# A helical minibinder against a Rieske domain-containing protein

The target, a Rieske domain-containing protein from a Deltaproteobacteria bacterium: MTARTLGLLISLSLFVAADSAHASGTSALAQELTRSQQVNKRVVNVWWLPLEYWLAAAQELKKPAQEIDDVRKLFRYYLIIAVLDARVLDDGKLEPATHAEIGPHLQIRRNGKPVEILRDVDPRVARRVGELSYLLKTSLSMLGVGLRIFFLPNIDDDGRPLLQGASRGLLTIRYAPGEDEDAFEYVWHAPLTAVAGPQTCPDGGESLEAHWAYCPWHGIKLRGE

The starting binder, 63 residues long: MNEEFLEELFEILDEFFDEYDEKLGIEDDDQINAEEFQDDLDEFFEDYFEERGMTPEEFFALF

Predicted starting complex, target first:
């Protein structure tokens, strides 16, 4: 199997899953939140999974109102990311990296500040994530078994959420699983368009990303500063 | 998402969560190790499908 063939299969799996769910809120969020790279026989996918994603997942899976309320109350205190790092071996078998192999090589910055991965989490959050993450895992087909979830703190000194999909923010992840030449970097700007909706250029009526400060075609300021 | 798949998946997860809560005696203000929880869930899935002559990879590939 060539690296091109593997890349096509993984891309098709992601597109098929996205197409299958394109009428749902989780599909639009997942597309905006996915960062994917393939180098040779290695596939690296990284996601930021904000509270808005987990709420959409709980609603899509038709969870009871109490469970959706638990997600709303508990998940906002966590920055949650998912990582898939898998190699395709010569015999076609997949060799996904473990949680322990990935975690030490992640460097995560929330709004420019370093954030450390938590060892321990609220069991209610862990359970709900373990359940709700299967929407994403199934979209990855056979690679879904390699999806690893990391939890980081997302609260300030007053206990308020720091990074949200609906508010101005920046998430940066550097993943360096080997030497520096193999490092991967990923950036998300909030507000997310799938959450906040697109902006409209007042001059041309163009649909613009929610986090943009200016229309790139007309130079018009879009949000106050 | 296939409804039959979801029903089977949630039955598997309910079985795991019941066993996990009972074995560990988890209380409201406890915390659990996130890596260990994921490893234990993965191991449970592997055992579940091994009894059925398949792997979790094969299961995810069906859907």
């Amino acid at each position: 199997m060539t690296a091109r063939t593997l890349g096509l299969l993984i891309s098709l799996s992601l597109f098929v899953a996205a197409d299958s769910a394109h009428a749902s809120g989780t599909s639009a969020l997942a597309q905006e939140l996915t960062r994917s790279q393939q180098v040779n026989k290695r596939v690296v996918n990284v996601w930021w999974l904000p509270l808005e994603y987990w709420l959409a997942a709980a609603q899509e899976l038709k969870k009871p109102a109490q469970e959706i309320d638990d997600v709303r109350k508990l998940f906002r205190y966590y920055l949650i990311i998912a990582v898939l790092d898998a190699r395709v071996l010569d015999d076609g078998k997949l060799e996904p990296a473990t949680h322990a192999e990935i975690g030490p090589h992640l460097q995560i910055r929330r709004n420019g500040k370093p954030v450390e991965i938590l060892r321990d989490v609220d069991p209610r959050v862990a359970r709900r994530v373990g359940e709700l993450s299967y929407l994403l895992k199934t979209s990855l087909s056979m690679l879904g078994v390699g999806l690893r979830i990391f939890f980081l703190p997302n609260i300030d000194d007053d206990g308020r959420p720091l990074l949200q999909g609906a508010s101005r923010g920046l998430l940066t992840i550097r993943y360096a699983p080997g030497e520096d030449e193999d490092a991967f970097e990923y950036v998300w700007h909030a507000p997310l368009t799938a959450v906040a909706g697109p902006q409209t250029c007042p001059d041309g009526g163009e649909s613009l990303e929610a986090h943009w400060a200016y229309c790139p075609w007309h130079g018009i300021k879009l949000r106050g500063e | 998402m296939n409804e039959e798949f979801l029903e089977e998946l949630f039955e598997i997860l309910d079985e795991f969560f019941d066993e996990y809560d009972e074995k560990l005696g988890i209380e409201d203000d406890d915390q659990i190790n996130a890596e260990e929880f994921q490893d234990d869930l993965d191991e449970f899935f592997e055992d579940y499908f091994e009894e059925r002559g398949m792997t979790p990879e094969e299961f995810f590939a069906l859907f």

The site centered on the target's helical stretch from P123 to T138, flanked by a loop at R119–V121 and a strand bearing R148 and I149. The binder met it with three helices and the loop joining the first two. Every structure and binding outcome here came from computation, and none from measurement.

Each design applied one or more swaps to the incumbent, the best binder up to that point. Swaps always name binder residues.

## The connecting loop and helical faces

Predicted affinity improved after D30→K, Q31→P and E57→A, and this design became the incumbent. A57 kept its predecessor's contact with target V145 and added M142, a nonpolar patch that plausibly suited alanine better than glutamate. K30 and P31 only grazed the target around P123. The three swaps shared the credit.

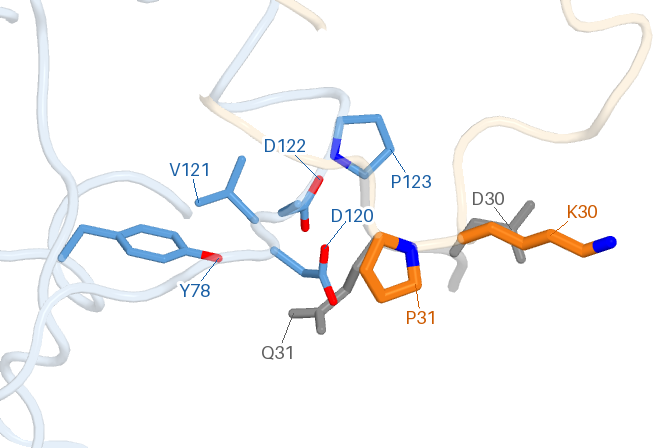
Q31→P and D30→K near target D120, V121 and P123, with old side chains gray, new ones orange and target residues blue. Dashes in these pictures mark polar contacts in a single prediction; the discussion ignores those that don't recur across predictions.

In a word, the prediction for F10→M was neutral. The phenylalanine in helix 1 had rested against target L61 and E131, whereas methionine merely brushed K63 and E131. The aromatic ring therefore appeared dispensable, at least when another nonpolar group replaced it.

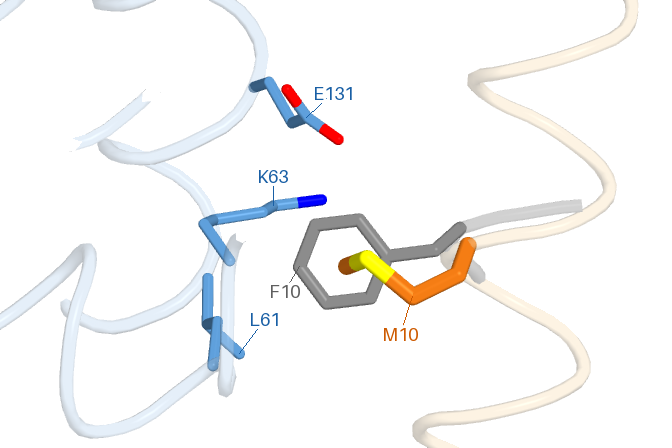
F10→M beside target L61, K63 and E131.

The computed binding call for L9→W, Q38→E and F63→Y was a loss. E38 kept the hydrogen bond to the backbone of target I149, but Y63 left target T138. W9 stayed on target Y134 while binder L13, L41 and F45 all lost touch with it, suggesting that the larger ring crowded its neighbors.

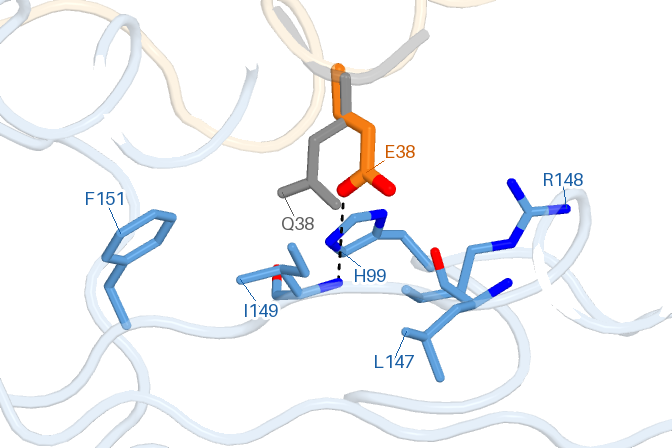
Q38→E among target H99, R148 and I149.

The verdict on D28→A was essentially unchanged predicted binding. Both side chains only skimmed target P123, so this loop carboxylate seemed to contribute little.

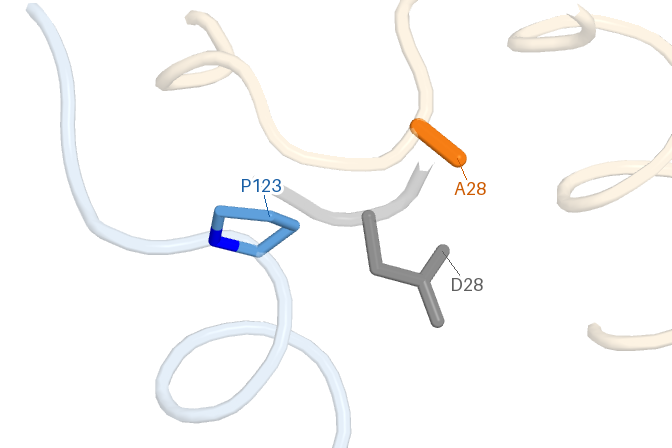
D28→A near target P123.

The variant with M1→L, F10→L, E35→P and F45→D was predicted to bind far more weakly than the incumbent. L10 held target L61 but lost E131, and P35 held target H99 but lost A100. D45 hydrogen-bonded to target Y134, yet placed a charge where a hydrophobic ring had been. That charge, or proline's constraint on helix 2, may have been costly.

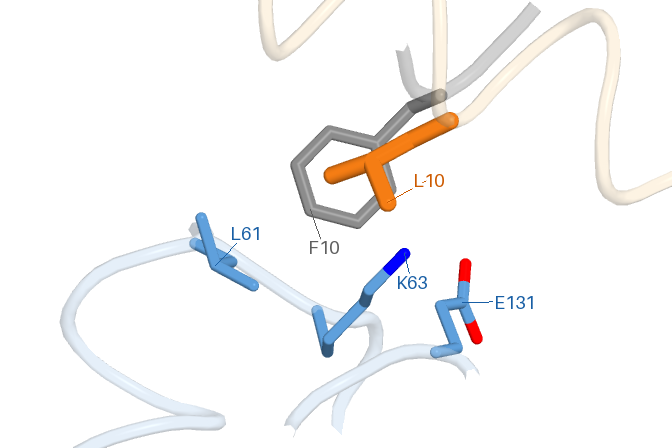
F10→L beside target L61, K63 and E131.

Modelled affinity fell after D28→E, E35→K and F60→W. In helix 3, tryptophan retained target Y134, T138 and V145 but lost G144, perhaps fitting that surface less closely. K35 kept the contacts with target H99 and A100. A new salt bridge between binder D29 and target R124 did not rescue the design.

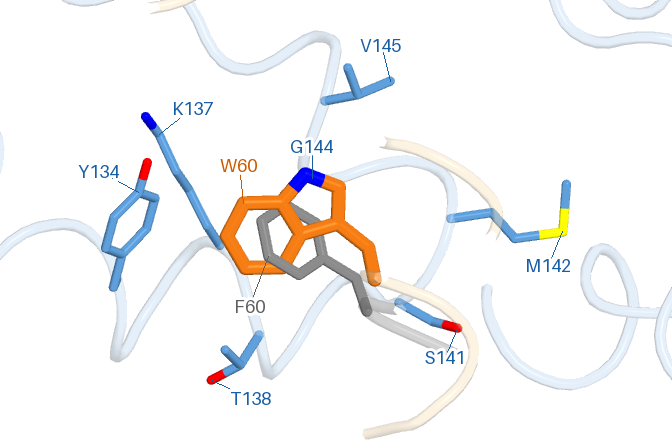
F60→W against target Y134, T138, G144 and V145.

## Helix 2 and its neighbors

Summed up in a word, the forecast for E11→D, I32→V, E35→Q and L41→Q was better, and all four were carried into the new incumbent. Leucine 41 had lain against target Y134; glutamine kept that contact, reached target G130 and hydrogen-bonded to its backbone. This was a plausible source of the gain, though it was not tested alone. V32 and Q35 preserved their predecessors' contacts, and D11 stayed clear of the target.

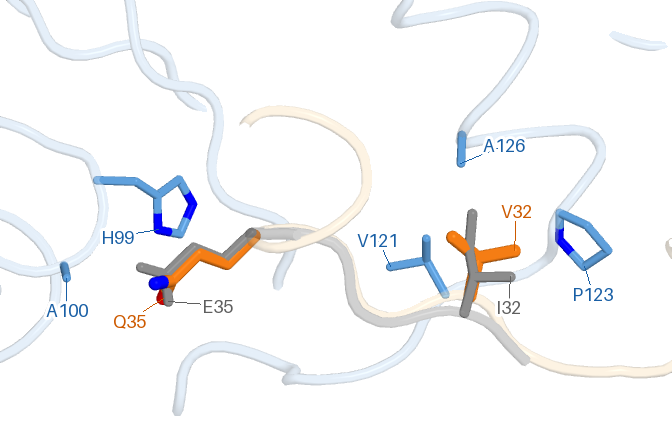
I32→V and E35→Q with target H99, A100, V121, P123 and A126.

For D28→R, K30→R, P31→A and F45→L, the predicted call was no real change. Both arginines just brushed target P123, and A31 took over proline's contact with target D120. L45 remained on target Y134, which suggested that an aliphatic side chain could stand in for the ring.

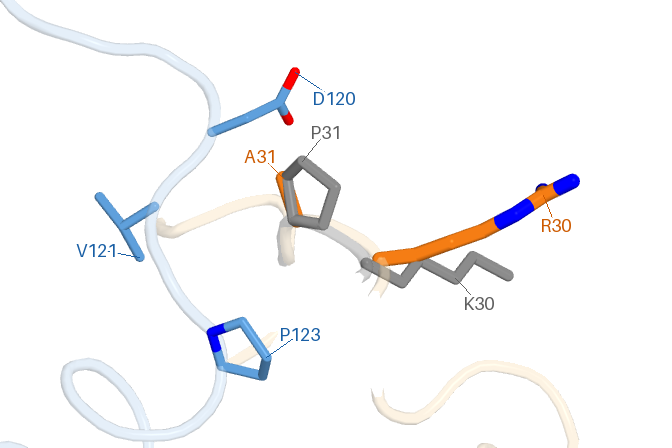
P31→A and K30→R near target D120, V121 and P123.

The computed verdict on N2→S, E7→K, Q35→L and F63→V was binding about the same as before. Binder positions 2 and 7 had no lasting target contact either way. L35 still met target H99 and A100, and V63 still met target T138, so neither site appeared to require its previous side chain.

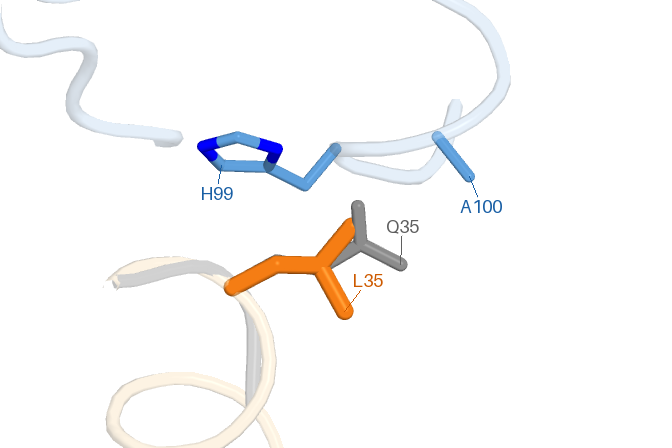
Q35→L against target H99 and A100.

## The flanks near target K63 and D120

The design carrying L9→M, F10→D and P31→E was a weaker predicted binder than the incumbent. M9 remained on target Y134, while D10 traded nonpolar contact with target L61 for a salt bridge to K63. E31 brought a negative charge close to target D120. Repulsion there and the lost hydrophobic contact were both reasonable suspects.

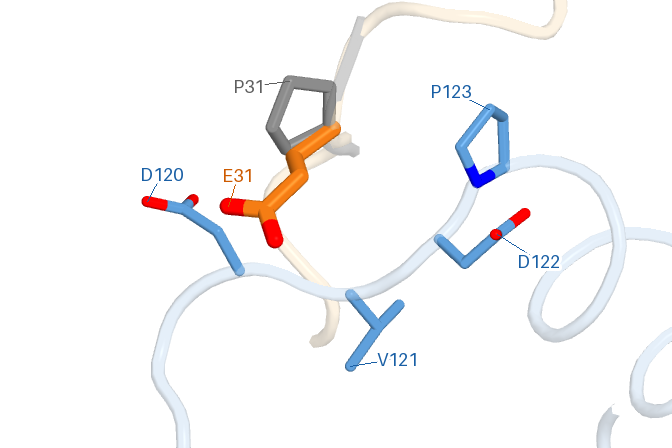
P31→E beside target D120, V121 and D122.

Expected affinity was reduced after P31→Y, F37→M and A61→Q. Y31 spread beyond target D120 to V121 and D122, but M37 lost the ring's contact with target G130, and binder V32 slipped off target A126. Q61 still touched target M142. Broader contact at the edge may have been outweighed by looser packing along the target helix.

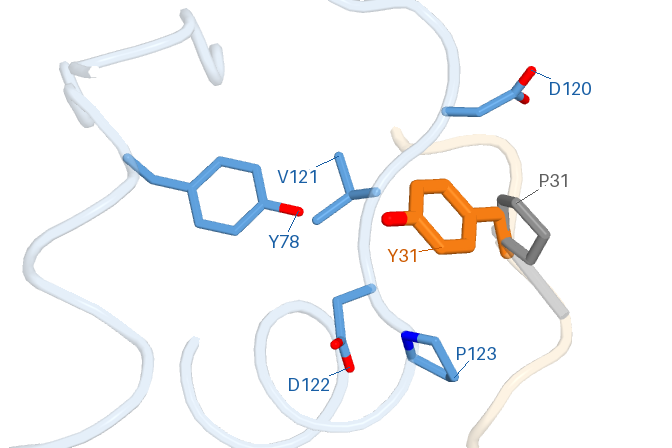
P31→Y alongside target D120, V121 and D122.

The one-word prediction for F10→D, D11→E and A57→D was worse. D10 again paired with target K63 in place of L61, and E11 made no sustained contact. D57 scarcely reached target M142 and V145, where alanine had sat snugly. Two nonpolar contacts had thus given way to carboxylates, and either could have caused the decline.

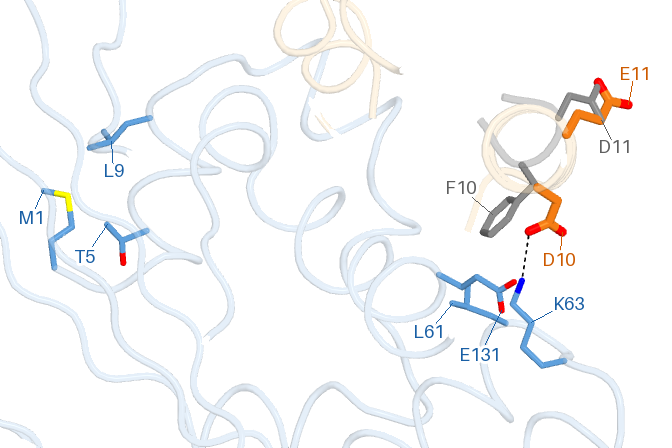
F10→D and D11→E near target L61, K63 and E131.

## Hydrogen bonds to the target backbone

The modelled call for E3→N, E7→M, F10→E and Q38→H was a large loss. N3 and M7 stayed off the target, while E10 left target L61 and hydrogen-bonded to Y134. H38 retained the bond to target I149 and added contacts with H99 and R148. However, the binder shifted on the site, and its Q41 lost the bond to target G130. The new contacts seemingly came at the expense of the overall fit.

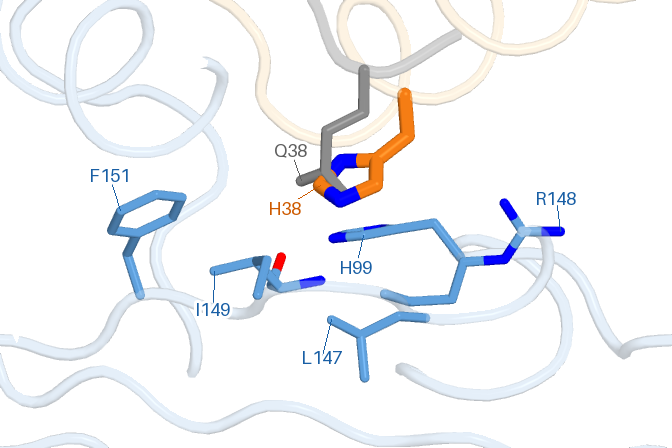
Q38→H among target H99, R148 and I149.

The verdict on K30→Y, D40→R and Q41→A was reduced binding in the prediction. Y30 grazed target P123 as lysine had, and R40 made no lasting contact. A41 gave up both the hydrogen bond to target G130 and the contact with Y134. Alanine's lack of reach was the likeliest explanation.

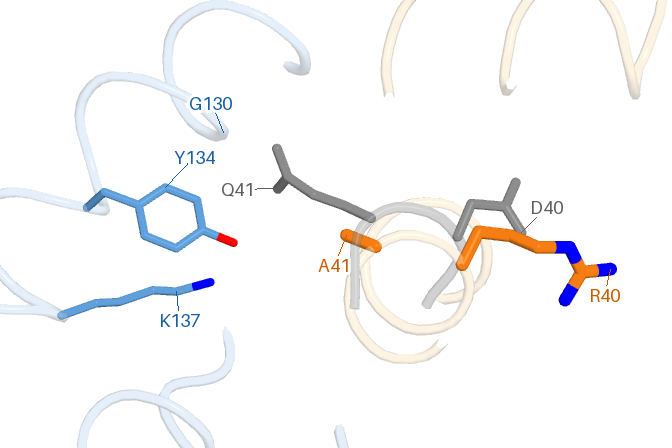
Q41→A and D40→R near target G130, Y134 and K137.

## Around target P123 and V145

The variant bearing D11→E, L24→R, D28→A and Y48→K was about level with the incumbent in predicted binding. R24 and A28 only skimmed target P123, while E11 and K48 lay off the interface. Several contacts lapsed, including that of binder Q41 with target Y134, and the contacts did not explain why this cost so little.

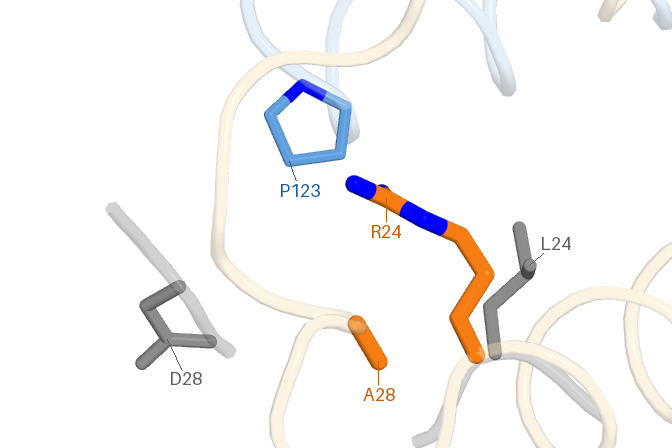
L24→R and D28→A near target P123.

Computed affinity dropped sharply after D14→V, Q41→R, F60→T and A61→V. V14 removed an acid from beside target E131, but R41 lost the bond to target G130 and put a positive charge near K137. T60 surrendered phenylalanine's hold on target Y134, T138, G144 and V145, and V61 left target M142. The binder shifted, probably because helix 3 lost its footing just as helix 2 met repulsion.

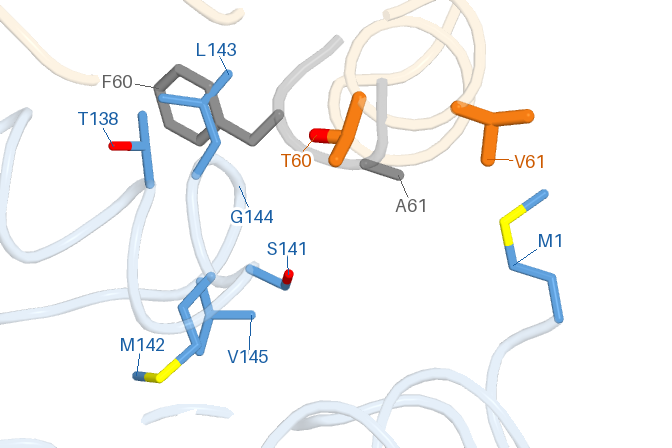
F60→T and A61→V near target T138, M142, G144 and V145.

In a word, D29→G was predicted to be better, and it became the incumbent. Aspartate had made no steady contact, and glycine only brushed target P123. Nearby, however, binder L24 settled against target R127 and binder I26 against both P123 and R127, although binder F17 lost target E131. Glycine's backbone freedom may have let the loop lie closer to the target.

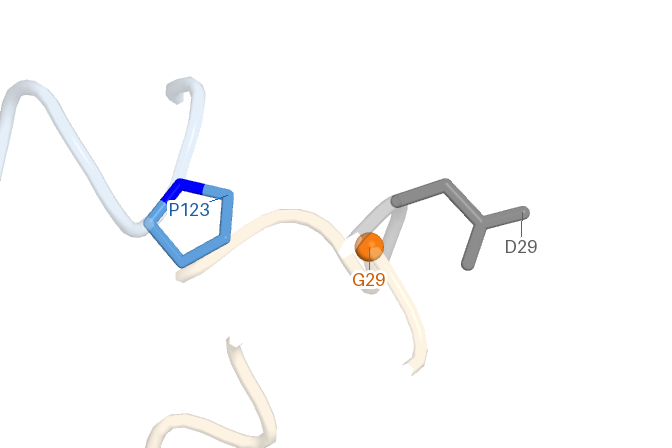
D29→G near target P123.

## The assembled interface

This design was the best overall, with a confidently modelled interface and far better predicted binding than the start. It carried E11→D, D29→G, D30→K, Q31→P, I32→V, E35→Q, L41→Q and E57→A.

Its sequence: MNEEFLEELFDILDEFFDEYDEKLGIEDGKPVNAQEFQDDQDEFFEDYFEERGMTPAEFFALF

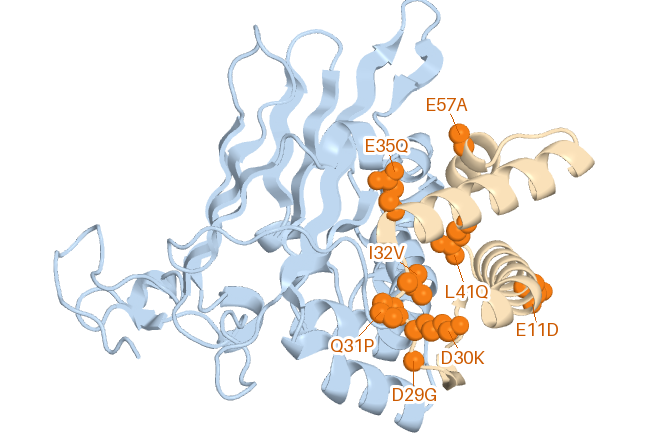
The final complex, with the target pale blue, the binder pale orange and side chains that differ from the start as orange spheres.

The predictions favored a largely hydrophobic face along the target helix: binder L9, L13, F45 and F60 around target Y134, and binder F17 and F37 near target G130. Leucine was tolerated at binder position 45 and methionine at 10. Small alanines at 57 and 61 suited target M142, and glycine at 29 was the only swap to bring a predicted gain by itself.

Polar recognition in the favored design relied on the target's backbone, with binder V32 bonding to V121, A34 to R119, Q38 to I149 and Q41 to G130. Binder D21 and D42 added salt bridges to target R127 and R148, though neither was varied.

The predictions disfavored designs with acids at binder positions 10, 31, 45 or 57, tyrosine at 31, alanine or arginine at 41, or replacements for Q38 or F60. Those swaps all came with others, so each warning remained an inference. Overall, the models favored preserved nonpolar packing and well-placed neutral hydrogen bonds over added charge or bulk.